The target is a DUF302 domain-containing protein from Halobacteria.

Target sequence: MSYHNKIALDAPFDSVVAELEETLGEEGFGVLADIDIQHIFAEKLDVQRDEYRIFGACNPPLANQGIEAEIDLGTLLPCNVVVYAEDGDVIVSAVDPTELIDLTGNPELDEIATEIGERLDRVLGELESEFPAGSAT

Starting minibinder: SREAETIAIYARDLSPEYFARFLRRRAIRKPLRLQANELRDQIREIERRGTGGEAQRQVAALARQVAELERQLAAN

The predicted pose of the binder on its target:
Amino acid sequence: MSYHNKIALDAPFDSVVAELEETLGEEGFGVLADIDIQHIFAEKLDVQRDEYRIFGACNPPLANQGIEAEIDLGTLLPCNVVVYAEDGDVIVSAVDPTELIDLTGNPELDEIATEIGERLDRVLGELESEFPAGSAT
Amino acid sequence: SREAETIAIYARDLSPEYFARFLRRRAIRKPLRLQANELRDQIREIERRGTGGEAQRQVAALARQVAELERQLAAN
Repeated sequence: MSYHNKIALDAPFDSVVAELEETLGEEGFGVLADIDIQHIFAEKLDVQRDEYRIFGACNPPLANQGIEAEIDLGTLLPCNVVVYAEDGDVIVSAVDPTELIDLTGNPELDEIATEIGERLDRVLGELESEFPAGSAT
Repeated sequence: SREAETIAIYARDLSPEYFARFLRRRAIRKPLRLQANELRDQIREIERRGTGGEAQRQVAALARQVAELERQLAAN
């Protein structure tokens, strides 16, 4: 089982990011973090690389329910969605929350993880429907 | 607004033909997605409060509405 689900899109990077943020909001996720790895690594390491952004997405009611069931769940939060450039494609890679919560061994998280996963799957599905498919599978 | 910023990025980056298709399709799909999500939220709230004959009937009615919205999304 993979800890992520991902899609490849033949589309401009900034357009994919904009649609991702919009679609996350429609599913109840706020973006709490936006980590621009390309910029950070250029600054800290003097390294040139292609675009790589890490978005920390949070659905507050579901996150609150998760923390009530598992107080240390915050060590695995927020739900990360990564957007990166690869070989002319734009890749969107979202965490699979069911794989992540298996680390806790806490079955009270199962319904919450399933709900978050279904929402993230709808986000990726909408992006796939809006943009041409990339050359990667 | 975020929507206005998003549309501006699309206008900058997409071909005119693709942008026009994108906007028209979005105008149809976004209300359907938002409505389906609202109904899914209502179902979850009913199920969280517990189950009974009336709750089961309410969930079934809402689920039929979600299924219809999903059919419309699949067609657009």

All structures and effects on binding described here are computed predictions, not measurements.

What happens when the starting binder takes the substitutions R12H/Y18N/R33E/R40V? The variant is predicted to bind far worse and cannot be placed reliably on the target, so the start remains the working design. There, the binder's Arg12 forms a salt bridge with target Asp14, its Tyr18 lies against target Phe131 and Pro132, and its Arg40 meets target Arg122. Binder Arg33 pairs with target Glu26 and Glu126, which would probably repel a glutamate, though the four substitutions cannot be judged separately.

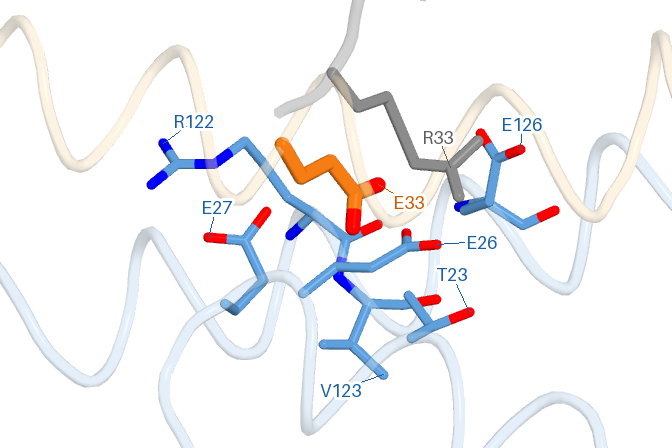
R33E overlaid on the earlier pose near target Glu26, Glu27 and Glu126, with the old side chain gray, the new one orange and target residues blue. Here and below, any dashes link polar atoms that lie close in one sampled model; the text follows the consensus of the predictions, so the two can differ.

How does L14A/R26N fare? It is predicted to be harmful and is set aside. Binder Leu14 rests on target Pro12 and binder Arg26 forms a salt bridge with target Glu22, whereas neither shorter replacement keeps a steady contact. The binder's first helix also loses packing against target Asp14, Ser15 and Ala18. Gains elsewhere, including a salt bridge from binder Lys30 to target Glu26, apparently do not compensate.

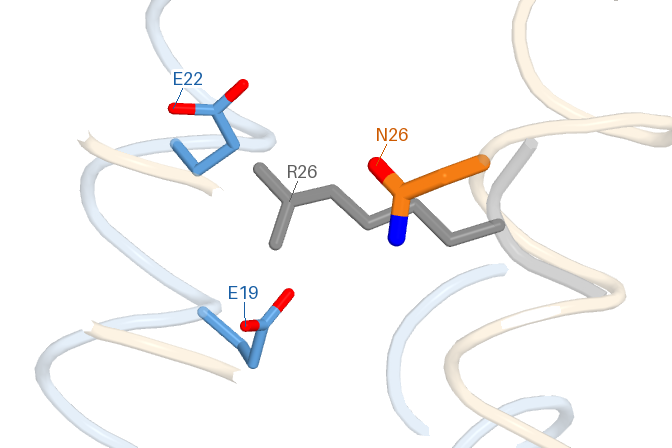
R26N beside target Glu19 and Glu22.

What does Y10F/L34H do? This pair is predicted to be advantageous and becomes the working design. Without its hydroxyl, binder residue 10 gives up hydrogen bonding to target Glu19, but the ring still touches Ser15 and Glu19 and now reaches Glu130 and Phe131. Binder His34 loses the contact that leucine makes with target Glu26, while binder Arg21 gains a salt bridge to target Glu130. The patch near Phe131 may prefer a nonpolar partner, although neither substitution is tested alone.

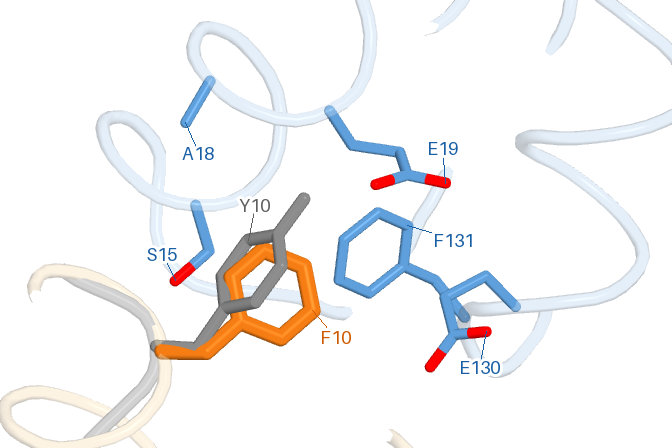
Y10F among target Ser15, Glu19, Glu130 and Phe131.

Does L14F/F22Y/R25L/K30I help or hurt? It is predicted to be severely damaging, leaving no dependable binding arrangement, and is dropped. In the working design, binder Leu14 touches target Pro12, and binder Phe22 grazes target Glu19 and Glu130. The binder's Arg25 pairs with target Glu130, and its Lys30 with target Glu22 and Glu26. Leucine and isoleucine cannot form those salt bridges, a plausible cause, though the enlarged side chains at 14 and 22 may contribute.

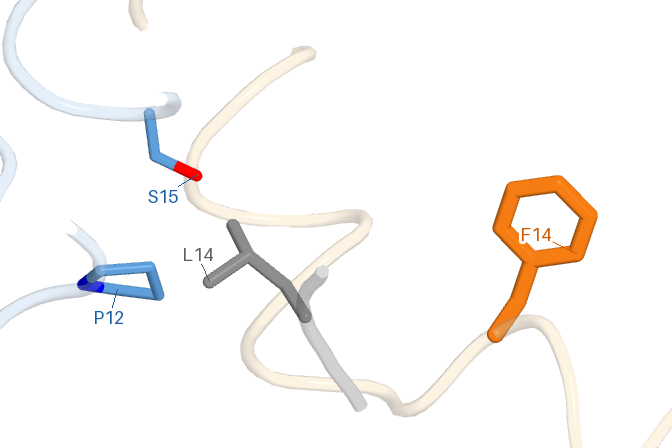
L14F overlaid on the earlier pose, with target Pro12 and Ser15.

What about R2N/R40W? Much weaker binding is predicted, with no trustworthy placement, and the working design stands. Binder Arg2 forms a salt bridge with target Glu21 that neutral asparagine cannot reproduce. Binder Arg40 lies against target Arg122, so tryptophan removes a close pairing of positive charges but adds a bulky ring. Either substitution could be responsible, and both reduce the positive charge facing a largely acidic surface.

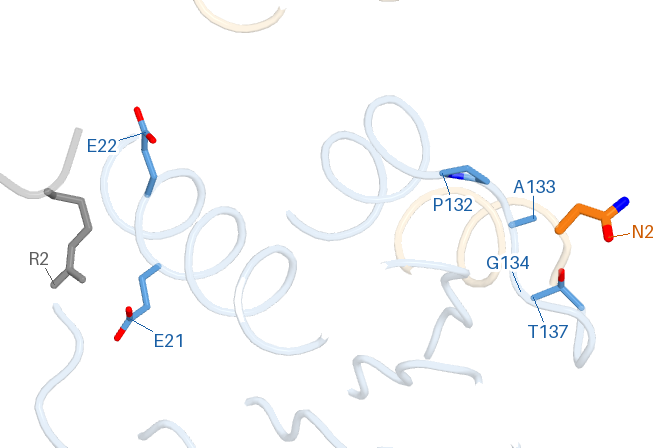
R2N overlaid on the earlier pose, near target Glu21 and Glu22.

How does this design respond to A27F alone? The substitution is predicted to be very harmful here and is not kept. Ala27, in the binder's second helix, has no steady contact with the target, yet the phenylalanine variant has no reliable docked position. The contacts do not explain this, though a large ring might alter how the binder's own helices fit together.

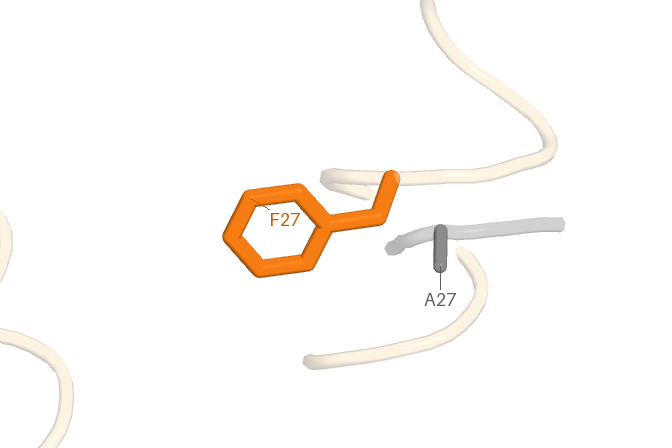
A27F, with no target residue close enough to be drawn.

What follows from K30H? The variant is predicted to bind far more weakly, so lysine stays. Binder Lys30 forms salt bridges with target Glu22 and Glu26, and with histidine the arrangement of the complex becomes uncertain. Histidine is shorter and mostly uncharged near neutral pH, which suggests that this site needs both reach and positive charge.

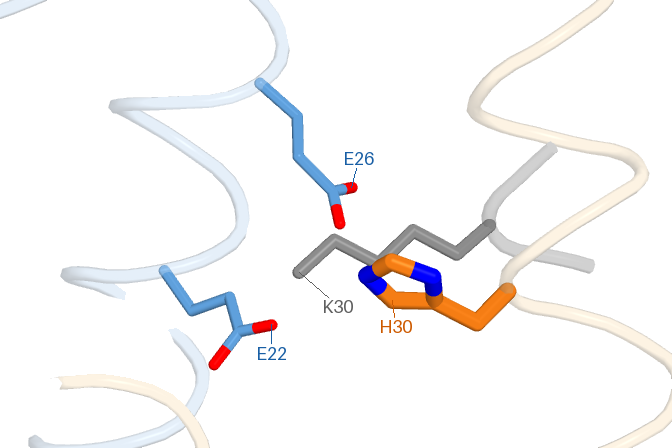
K30H with target Glu22 and Glu26.

Where does R2Y/I9V/R21T/R29K lead? It is predicted to be strongly damaging and is discarded, with no credible placement to inspect. The working design's Arg2, Arg21 and Arg29 pair with target Glu21, Glu130 and Glu126, respectively, and its Ile9 rests against target Asp14 and Ala18. Tyrosine and threonine remove charge, while valine and lysine keep similar chemistry with less reach. These losses may add up, but their shares are unknown.

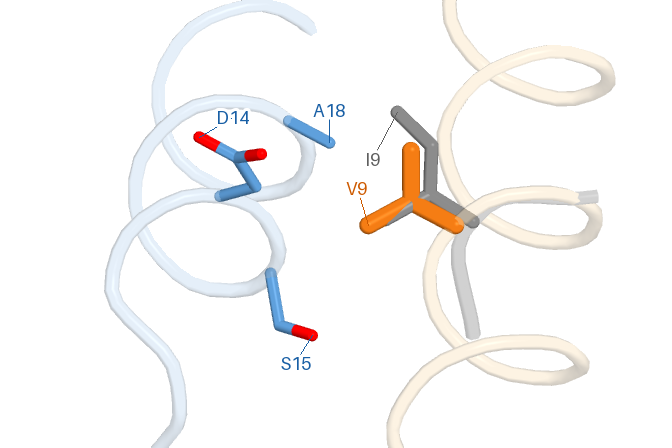
I9V near target Asp14, Ser15 and Ala18.

What does the charge reversal E3R bring? Binding is predicted to be far worse, and the substitution is rejected. Binder Glu3 sits close to the like charge of target Glu22, so arginine might seem a natural partner, but it only brushes Glu22 and forms no salt bridge. Elsewhere, binder Tyr18 and Phe22 gain contacts with target Phe131 and Glu130, while binder Arg21 loses its bridge to Glu130. These shifts do not readily explain so large a setback.

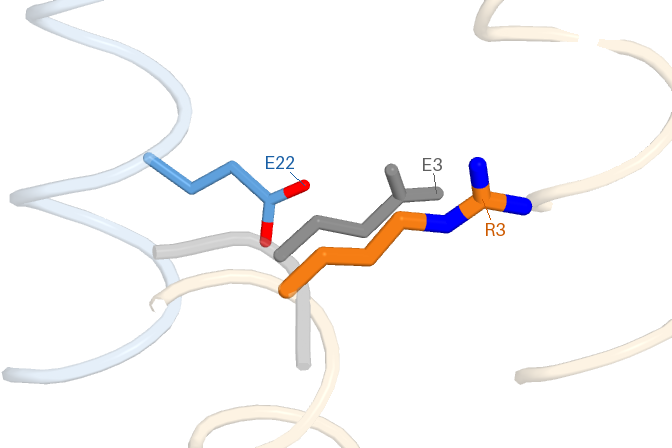
E3R beside target Glu22.

How does T6K compare with the working design? It is predicted to bind more weakly and is not carried forward. Binder Thr6 touches target Ala18 and hydrogen bonds to Glu22; lysine keeps the Ala18 contact and forms a salt bridge with Glu22. However, binder Arg2 loses its packing against target Glu21 and Glu22, as does binder Ile9 against Ala18. The new bridge seems to come at the expense of its neighbors' fit.

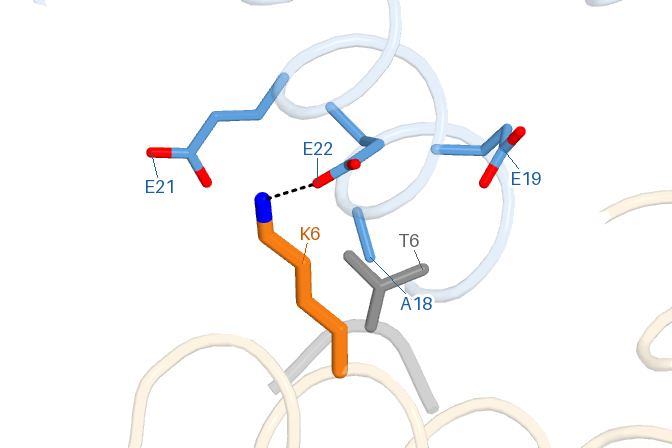
T6K among target Ala18, Glu19, Glu21 and Glu22.

What is the effect of F22N/K30N? The pair is predicted to be highly damaging, with no convincing bound arrangement, and is left behind. It replaces binder Phe22, which lightly touches target Glu19 and Glu130, and removes the charge with which binder Lys30 engages target Glu22 and Glu26. The result agrees with K30H in pointing to the lysine, though losing the aromatic ring may also matter.

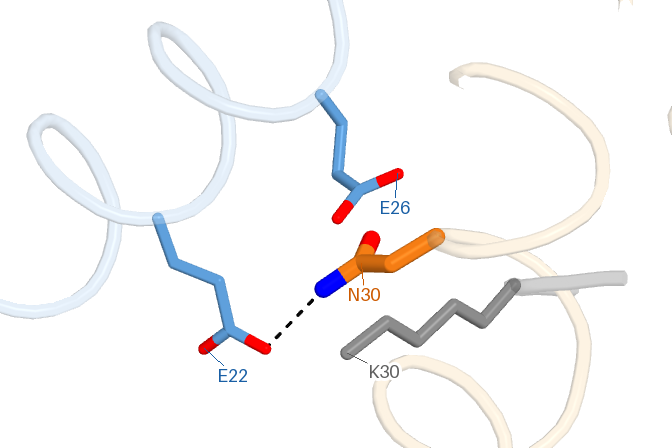
K30N with target Glu22 and Glu26.

How does F10T/R29N turn out? Far worse binding is predicted, the binder's position is unresolved, and the working design is unchanged. Binder Phe10 spans target Ser15, Glu19, Glu130 and Phe131, a surface that threonine is probably too small to cover. Binder Arg29 forms a salt bridge with target Glu126 and a hydrogen bond with Ser129, and asparagine has neither its charge nor its length. Either loss could account for the result.

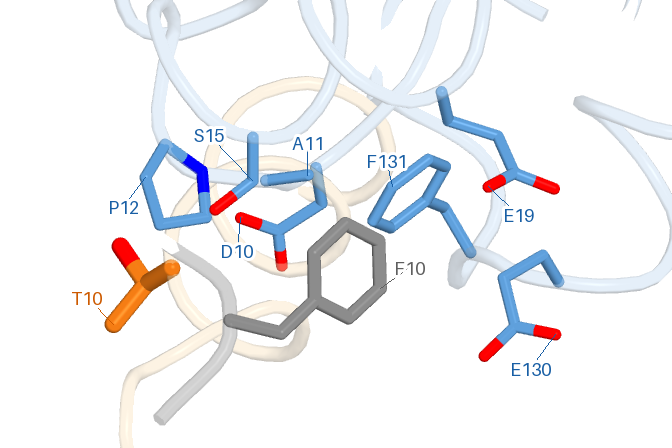
F10T overlaid on the earlier pose, with target Ser15, Glu19, Glu130 and Phe131.

What if the only substitution is R26M? It is predicted to be very harmful, so arginine is retained. Binder Arg26 forms a salt bridge with target Glu22, and the methionine variant cannot be positioned with confidence. Because methionine is also long and flexible, the missing charged tip is the likeliest cause, consistent with the earlier variant containing R26N.

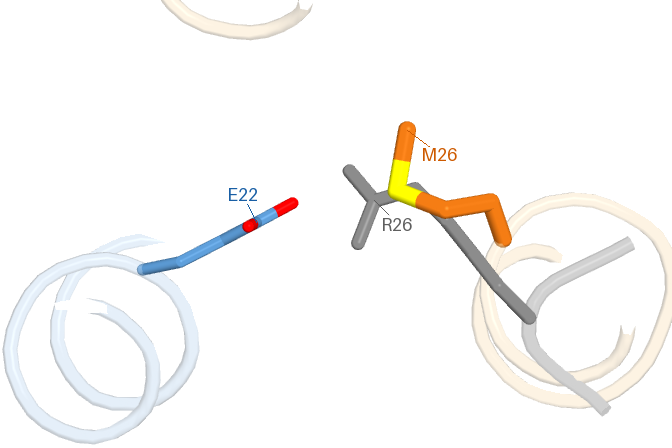
R26M overlaid on the earlier pose, beside target Glu22.

What comes of R2A/D13K/R33Y/R40E? This variant is predicted to bind much more weakly, lacks a reliable placement and is dropped. Two substitutions look complementary on paper, since binder Lys13 would lie near target Asp14 and binder Glu40 near target Arg122. The others remove salt bridges from binder Arg2 to target Glu21 and from binder Arg33 to target Glu26 and Glu126. Those losses may outweigh any benefit, but the charge reversals are not assessed on their own.

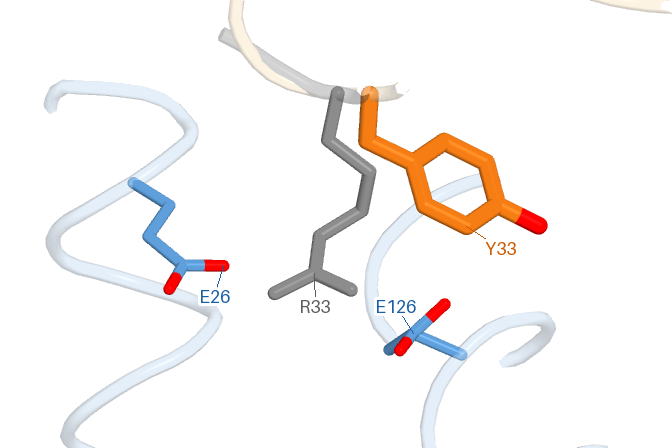
R33Y overlaid on the earlier pose, with target Glu26 and Glu126.

Which way does R26F/R40G move the design? It is predicted to be severely harmful, giving no dependable complex, and is not adopted. Phenylalanine cannot replace the salt bridge from binder Arg26 to target Glu22, matching the other neutral replacements there. Glycine at binder position 40 removes the side chain that meets target Arg122 and may also loosen the helix.

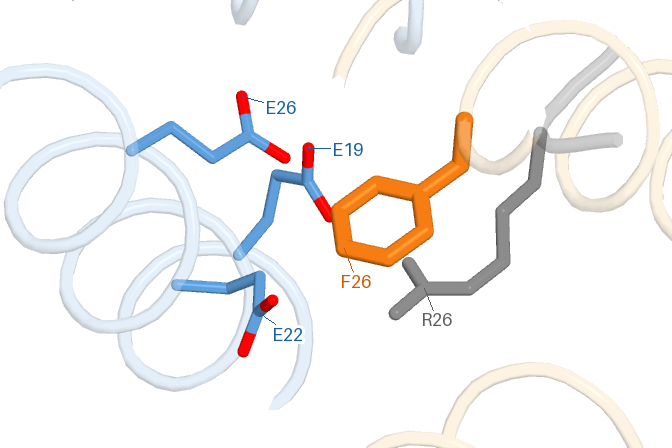
R26F near target Glu19, Glu22 and Glu26.

What happens with E5R/F10M/Y18T/H34L? The variant is predicted to bind more tightly, and all four substitutions enter the working design. Binder Met10 keeps contact with target Ser15, Glu19 and Phe131, and although it no longer meets Glu130, binder Phe22 now settles against that residue. The restored binder Leu34 again touches target Glu26. Binder positions 5 and 18 have no steady target contact just before or after this step, and binder Arg21 loses its salt bridge to Glu130. Better nonpolar packing or a more positive overall charge could explain the gain, but no single substitution can be credited.

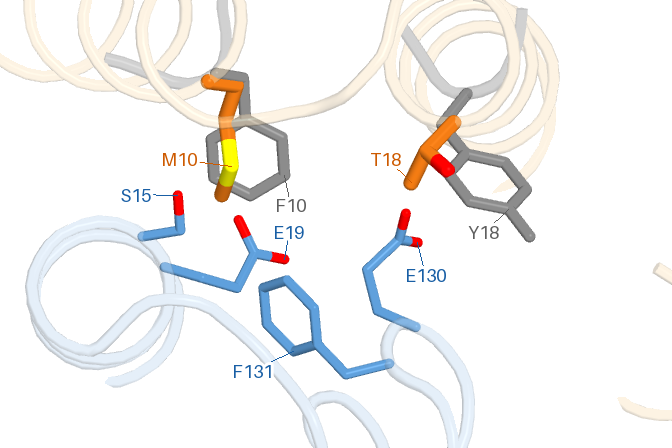
F10M and Y18T with target Ser15, Glu19, Glu130 and Phe131.

What does A27F do in this background? Here it is predicted to be helpful, and it joins the working design. Binder residue 27 still makes no steady target contact. Elsewhere, binder Thr18 comes to rest on target Phe131 and Pro132, and binder Arg21 on target Glu130. The binder's first helix sheds some packing, and its Glu3 no longer sits close to target Glu22. The ring presumably acts indirectly through the binder's shape, and its opposite result earlier suggests that the effect depends on the surrounding sequence.

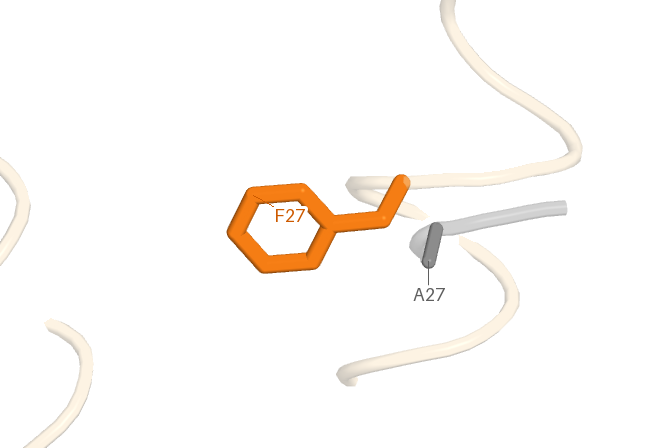
A27F, with no target residue near enough to appear.

How does N37R fare? It is predicted to be strongly damaging, so asparagine remains. Binder Asn37 hydrogen bonds to the backbone of target Glu26 and to Glu27, whereas arginine makes only glancing contact with them. Although these target residues are acidic, a short polar side chain with suitable geometry appears to serve better than a long, positive one.

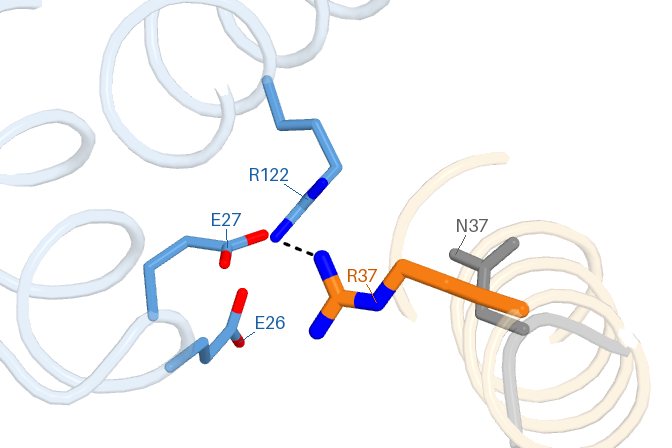
N37R near target Glu26, Glu27 and Arg122, with the old binder overlaid on the new pose.

What results from L14I/F22N/R25T/R29N? The variant is predicted to bind far worse, cannot be placed reliably and is set aside. In the working design, binder Arg25 forms salt bridges with target Glu19, Glu26 and Glu130, and binder Arg29 with target Glu126. The binder's Phe22 lies against target Glu19 and Glu130, and its Leu14 against target Pro12. Removing both charges and the ring probably strips too much from the center of the interface.

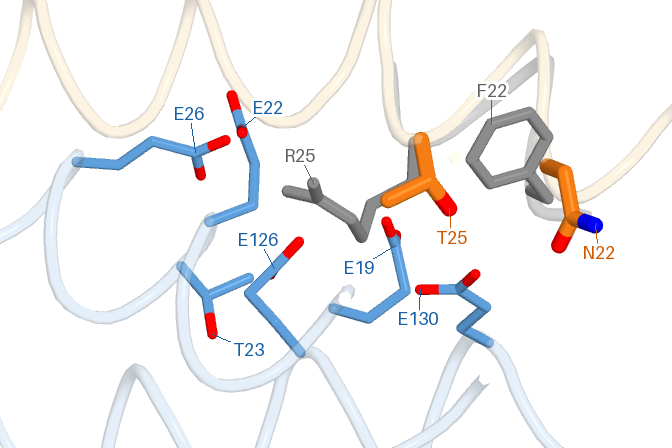
R25T and F22N overlaid on the earlier pose, with target Glu19, Glu26, Glu126 and Glu130.

The best design overall carries E5R/Y10M/Y18T/A27F relative to the start. It is predicted to bind far better than the starting binder, with a confidently modelled interface.

Final sequence: SREARTIAIMARDLSPETFARFLRRRFIRKPLRLQANELRDQIREIERRGTGGEAQRQVAALARQVAELERQLAAN

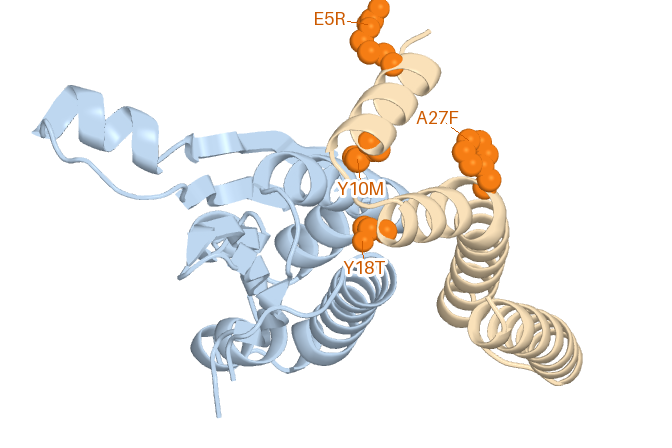
The final complex, with the target pale blue, the binder pale orange and the side chains that differ from the start as orange spheres.

For this target, the predictions favor a helix that presents long, positive side chains to an acidic surface formed by Glu19, Glu22, Glu26, Glu27, Glu126 and Glu130. The binder's Arg25, Arg26, Arg29, Lys30 and Arg33 fill that role. The evidence is clearest for Arg26 and Lys30, where single substitutions are predicted to be very harmful; the others are changed only in combination. Further along the helix, binder Asn37 supplies short hydrogen bonds to target Glu26 and Glu27, and binder Asp41 pairs with target Arg119. Binder Arg40 stays against target Arg122 despite their like charges, and no variant replacing it is favored.

Around these polar contacts, the predictions favor a sizable nonpolar residue at binder position 10, methionine or phenylalanine, against target Ser15 and Glu19. Further packing comes from the binder's Leu14 on target Pro12, its Thr18 on Phe131 and Pro132, its Phe22 on Glu19 and Glu130, and its Leu34 on Glu26. Binder Phe27 is favored only in the later sequence background.

The predictions argue against neutralizing or reversing the binder's central positive charges, and also against adding positive charge simply because a target glutamate is nearby, as in E3R, T6K and N37R. A charge appears to help when it can reach its partner without disturbing the packing and hydrogen bonds around it.